The target is an ACB domain-containing protein, with this sequence: MPAETSNPVFNNAANEEVQKLPEMGINLSNDQLLKLYGYYKIATGCDITKESAPGMFNIRQKEKWRSWKAKVDEGNTAEQAQEKYIQLVEEYKKGKKSGQ

We start from this 67-residue minibinder: QSVFEYVRSALEQGASPREMRRLLRRLAREMRRAGMSEEEVEDIIRKARSIARIYYFLHGEGEFEEQ

Computed backbone of the complex, before any changes:
Amino acid sequence: MPAETSNPVFNNAANEEVQKLPEMGINLSNDQLLKLYGYYKIATGCDITKESAPGMFNIRQKEKWRSWKAKVDEGNTAEQAQEKYIQLVEEYKKGKKSGQ
Amino acid sequence: QSVFEYVRSALEQGASPREMRRLLRRLAREMRRAGMSEEEVEDIIRKARSIARIYYFLHGEGEFEEQ
């Protein structure tokens, strides 16, 4: 489902910009997607305390939950996570985050 | 591009990973029948798969492998 927060810049980054990166020739690694996911969950107001940790059967869901939990533990508010998500998308447009 | 918009529209309409894999195979076949080079078809499909991969990773609970 599309993001529908009160932050239109974040909504555009999540709903439009990230989906257009492949057309620009930019391929995101799993680590880059995990970072986006963790901030996305906080940015959209998901409450990690209302979800069970995923079972051992799904490694990817575990990695996603760990990314989300780490960013909750850092104390990010929804507003901070929205800003960090926007910043990551801008950095990924430049093709730089991990291989610089 | 019309292929990329078509893929994004199918995702927004709730295409499953299996339905998306089927759609991409059909699109590749259609592009080849229209006379597109193998290199161009492979580039477009690679990008389209990546669009779907990002979508299912961030918004879905399923996995979608990039080839």

Every structure and binding outcome here is a computational prediction, and none comes from an experiment.

Our first mutant, S50Y, is predicted to lose affinity. Ser50, in the binder's third helix, rests against the target's Pro22. Tyrosine keeps that contact and also reaches the target's Asn27, so the contacts alone don't explain the loss. The starting design remains the current lead.

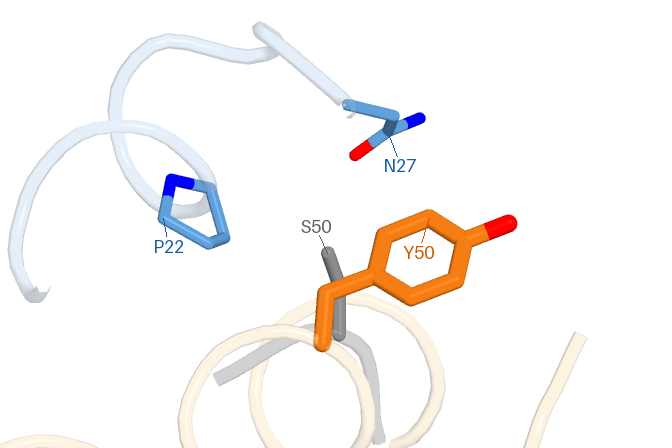
S50Y beside the target's Pro22 and Asn27, with the old side chain in gray, the new one in orange and target residues in blue. Dashes in these pictures mark polar contacts in a single prediction; the text follows the consensus of the predictions, so the two can differ.

Against the current lead, the combination of M31L, I44T and E63D is predicted to leave binding about the same. Binder positions 31 and 44 make no lasting contact with the target, before or after. Glu63, in the binder's tail, forms a salt bridge with the target's Arg60, which the shorter aspartate gives up. The backbone hydrogen bond from binder Gly60 to target Lys64 also goes, suggesting that these tail contacts contribute little.

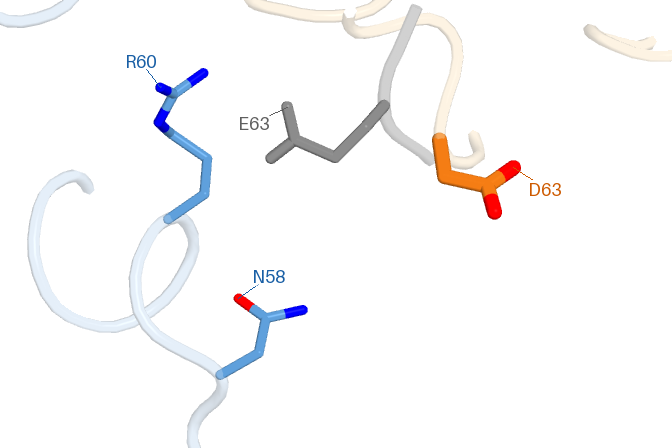
E63D with the target's Asn58 and Arg60.

Predicted affinity for the S50Q mutant stays about the same. Glutamine lies against the target's Pro22 as serine does, and elsewhere the binder's His59 picks up a hydrogen bond to the backbone of target Met1. Position 50 can apparently take a longer side chain, perhaps more easily a flexible one than a rigid ring. The lead keeps its serine.

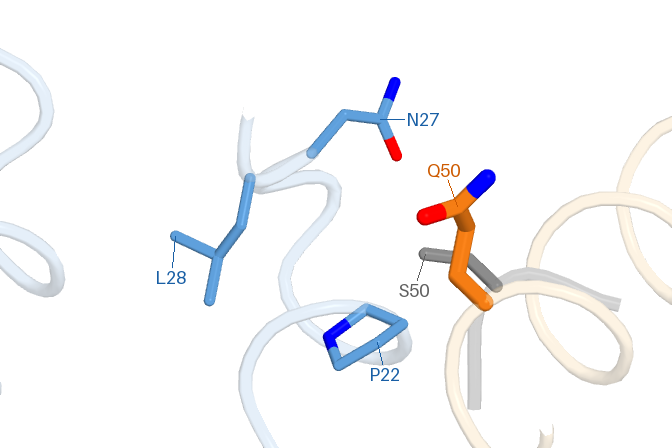
S50Q near the target's Pro22, Asn27 and Leu28.

With I54N, F57Y and E61H together, the complex is expected to form far less readily. The binder's Ile54 spans the target's Pro22 and Leu33, whereas asparagine touches only Leu33. Tyrosine at 57 preserves the phenylalanine's contacts, and histidine at 61 loses a backbone hydrogen bond to target Gln61. Putting a polar amide on a nonpolar patch is a plausible cost, but we can't separate the three mutations.

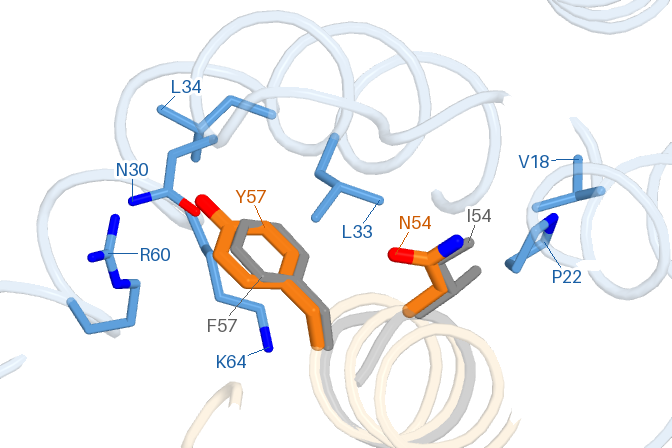
F57Y and I54N among the target's Pro22, Leu33, Leu34, Arg60 and Lys64.

The computed verdict on F4M, F57E and E63V is greatly reduced binding. Methionine at binder position 4 still meets the target's Glu23. The binder's Phe57 nestles against target Leu33, Leu34, Arg60 and Lys64, and glutamate there abandons both leucines while forming a salt bridge with Arg60. Valine at 63 loses that position's own bridge to the arginine, and binder Gly60 loses its hydrogen bond. The new charge pair may be poor payment for the ring's hydrophobic packing, although the other mutations could share the blame.

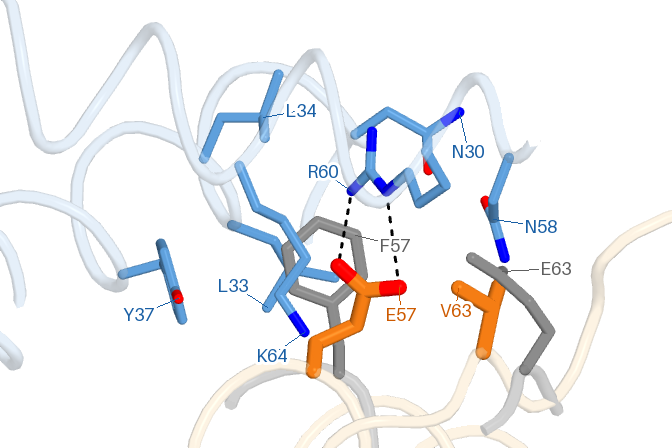
F57E and E63V with the target's Leu33, Leu34, Arg60 and Lys64.

The mutant carrying R53P, Y55F and Y56R is predicted to lose a great deal of affinity. In the lead, binder Arg53 hydrogen-bonds to the target's Asn30 and the backbone of its Leu28, binder Tyr55 leans on target Gln19, and binder Tyr56 only grazes target Lys64. The mutant can't be placed reliably on the target, so we have no new contacts to read. Proline lacks the backbone amide hydrogen that a helix needs and may disrupt the third helix, but that is an inference about one mutation among three.

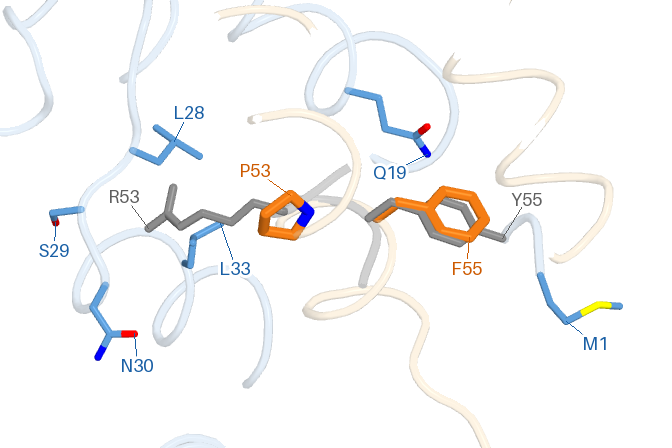
R53P and Y55F with the target's Gln19, Leu28 and Asn30.

Compared with the current lead, I54Y is predicted to bind about equally well. Tyrosine retains the isoleucine's contacts with target Pro22 and Leu33, extends to Val18 and Leu28, and hydrogen-bonds to the Leu28 backbone. Meanwhile, binder Arg53 loses its bond to that same backbone, binder Gly60 lets go of target Lys64, and binder Glu12 comes near the like-charged target Glu16. Gains and losses may simply cancel, and we stay with isoleucine.

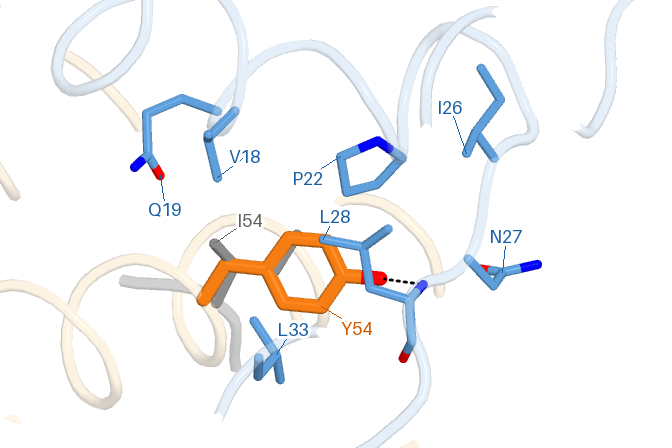
I54Y among the target's Val18, Pro22, Leu28 and Leu33.

For F57M, E63T and Q67D together, predicted affinity goes down. Methionine at binder position 57 holds on to the target's Leu33, Leu34 and Lys64, but no longer lies against Arg60. Threonine at 63 touches that arginine without a salt bridge, and position 67 has no stable contact either way. Since an earlier mutant sheds the same bridge harmlessly, suspicion falls on the missing aromatic ring, though it isn't isolated here.

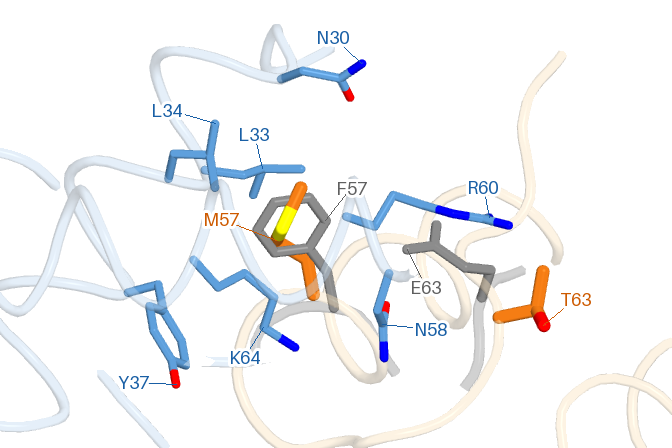
F57M and E63T beside the target's Leu33, Leu34, Arg60 and Lys64.

With F57D alone, the modelled complex forms less readily. Aspartate keeps the backbone hydrogen bond to target Lys64 and makes a salt bridge with target Arg60, but all of the phenylalanine's packing disappears. The binder's Arg53, Gly60 and Glu63 lose polar contacts as well. Now we can assign a loss to position 57 itself. Despite the positive charges nearby, this site seems to prefer a broad nonpolar face, which can cover the leucines and the hydrocarbon stems of arginine and lysine.

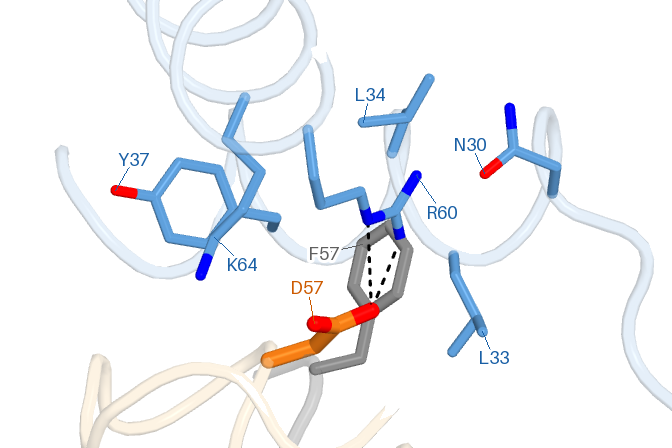
F57D with the target's Leu33, Leu34, Arg60 and Lys64.

The verdict on I51V is essentially unchanged predicted binding. Valine is one carbon smaller than isoleucine and still sits against the target's Pro22. That extra carbon appears dispensable, but removing it brings no advantage, so the lead is unchanged.

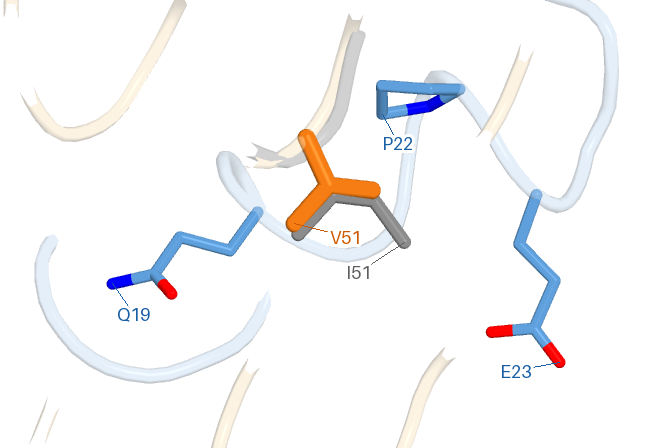
I51V near the target's Gln19, Pro22 and Glu23.

The F4Y mutant is expected to keep roughly the same affinity. Phe4, in the binder's first helix, rests on the target's Glu23, and tyrosine does likewise. Its added hydroxyl finds no hydrogen-bond partner on the target, which fits the neutral result. The mutation isn't carried forward.

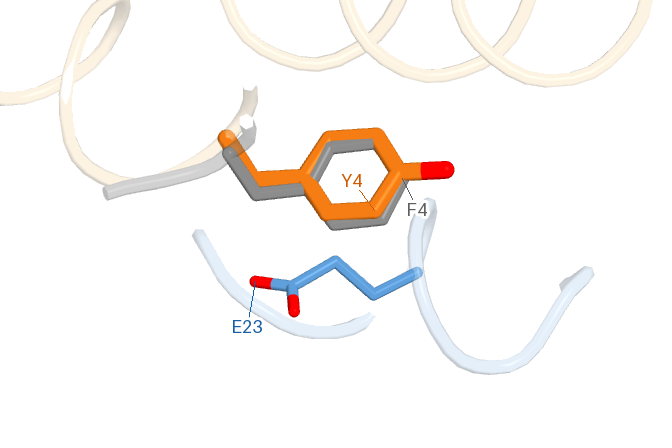
F4Y beside the target's Glu23.

Against the current lead, L58F is predicted to make little difference to binding. Leu58, near the end of the binder's third helix, contacts the target's Val18, Leu36 and Tyr37. Phenylalanine trades Val18 for the target's Tyr40, while binder His59 loses its own contact with Tyr40 and binder Tyr55 leaves target Gln19. This hydrophobic patch seems to accommodate the larger ring by redistributing contacts, and leucine stays.

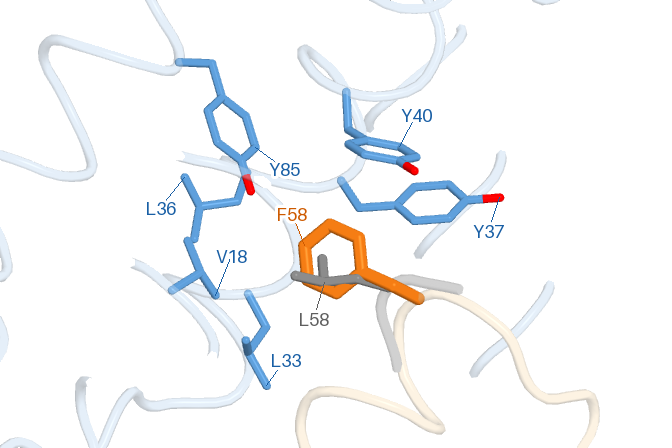
L58F among the target's Val18, Leu36, Tyr37 and Tyr40.

Predicted affinity for K47Y drops sharply. Lys47, in the binder's third helix, touches the target's Pro22, and so does the tyrosine, so the contacts don't account for the drop. Losing a positive charge near the target's Glu23 could matter, as could the bulk of the ring, but both are conjecture.

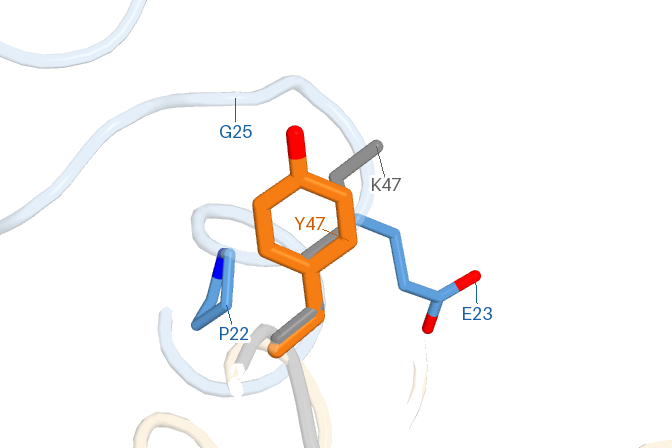
K47Y with the target's Pro22, Glu23 and Gly25.

With R8K, L11I and Y55I, the complex is predicted to form more readily, and this mutant becomes the current lead. Binder Arg8 has a salt bridge with target Glu23, whereas lysine hydrogen-bonds to the target's Gln19 and the backbone of its Asn15. Isoleucine at 55 maintains the contact with Gln19, and position 11 still has no steady partner on the target.

Notice also the binder's unmutated Phe4. Its ring leaves target Glu23 to lie along Glu16, Gln19 and Lys20, while binder Lys47 comes off target Pro22. The first helix appears to settle differently against the target, though we can't credit any single mutation.

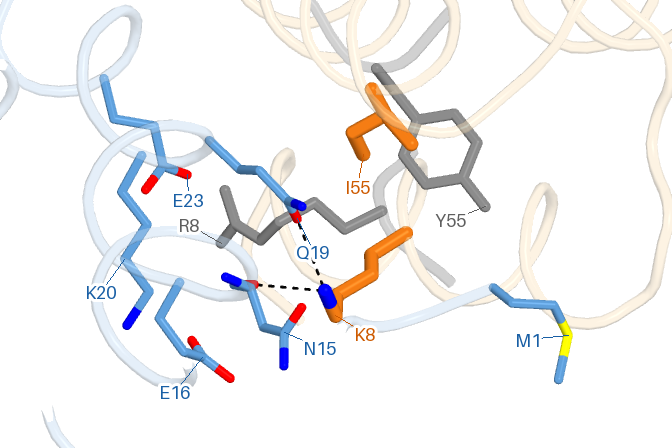
R8K and Y55I near the target's Asn15, Gln19 and Glu23.

The computed verdict on F4W is improved binding, and the current lead takes on the tryptophan. Like phenylalanine in this background, it lies across the target's Glu16, Gln19 and Lys20, but it adds a hydrogen bond to Gln19. Binder Ile51 also reaches target Glu23, while binder Lys8 loses its bond to target Asn15. An indole offers both a wide face and a hydrogen-bond donor, which probably suits a surface built from long polar side chains.

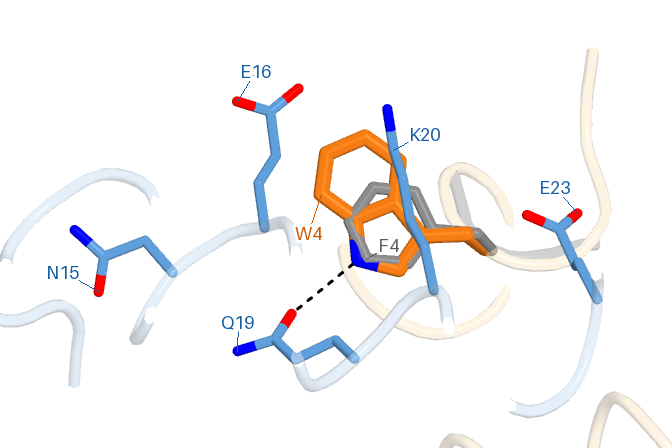
F4W with the target's Glu16, Gln19, Lys20 and Glu23.

The mutant combining S50Q, I51V and G60T is predicted to keep about the same affinity. Glutamine at binder position 50 adds target Asn27 to its contact with Pro22, while valine at 51 keeps Pro22 and loses Glu23. Threonine at 60 makes a backbone hydrogen bond to target Lys64, which glycine only brushes in this lead. The first two mutations are also neutral on their own in the starting design, and none of the three is kept.

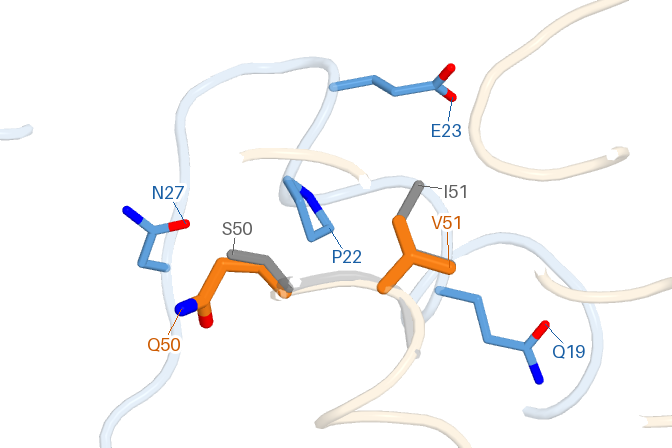
I51V and S50Q beside the target's Pro22, Glu23 and Asn27.

The best design overall therefore carries F4W, R8K, L11I and Y55I. It is predicted to bind far better than the starting design, and its interface is modelled with confidence.

Here is its sequence: QSVWEYVKSAIEQGASPREMRRLLRRLAREMRRAGMSEEEVEDIIRKARSIARIIYFLHGEGEFEEQ

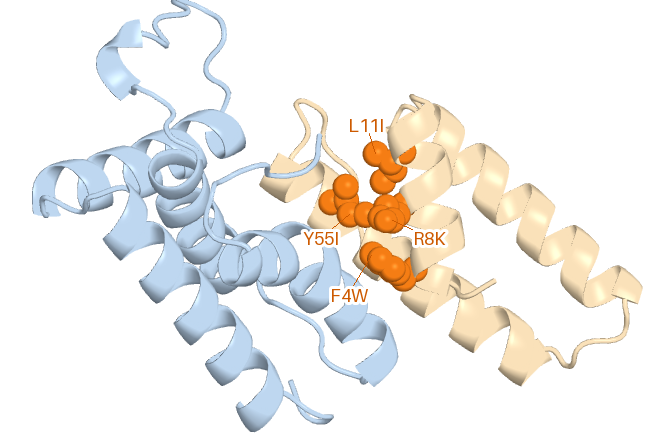
The whole final complex, with the target in pale blue, the binder in pale orange and the side chains that differ from the start as orange spheres.

So what does this target want from a binder? The predictions favor a hydrophobic face on the binder's third helix. Phe57 covers the target's Leu33, Leu34, Arg60 and Lys64, and an aromatic ring looks the best choice there. Binder Ile54 and Leu58 share the patch formed by target Val18, Pro22, Leu33, Leu36 and Tyr37, where larger rings are tolerated without benefit. Beside the target's Pro22, binder position 51 accepts isoleucine or valine, and position 50 serine or glutamine. Around the edge, the binder's Arg53 and His59 supply hydrogen bonds.

Near the target's Gln19, the predictions favor tryptophan at binder position 4, in the company of Lys8, Ile11 and Ile55, whose benefit we know only as a group. Contacts from the binder's tail appear to matter less. The predictions argue against aspartate at 57 and tyrosine at 47 or 50. Less directly, because these come only in combinations, they also discourage glutamate or methionine at 57, asparagine at 54 and proline within the third helix.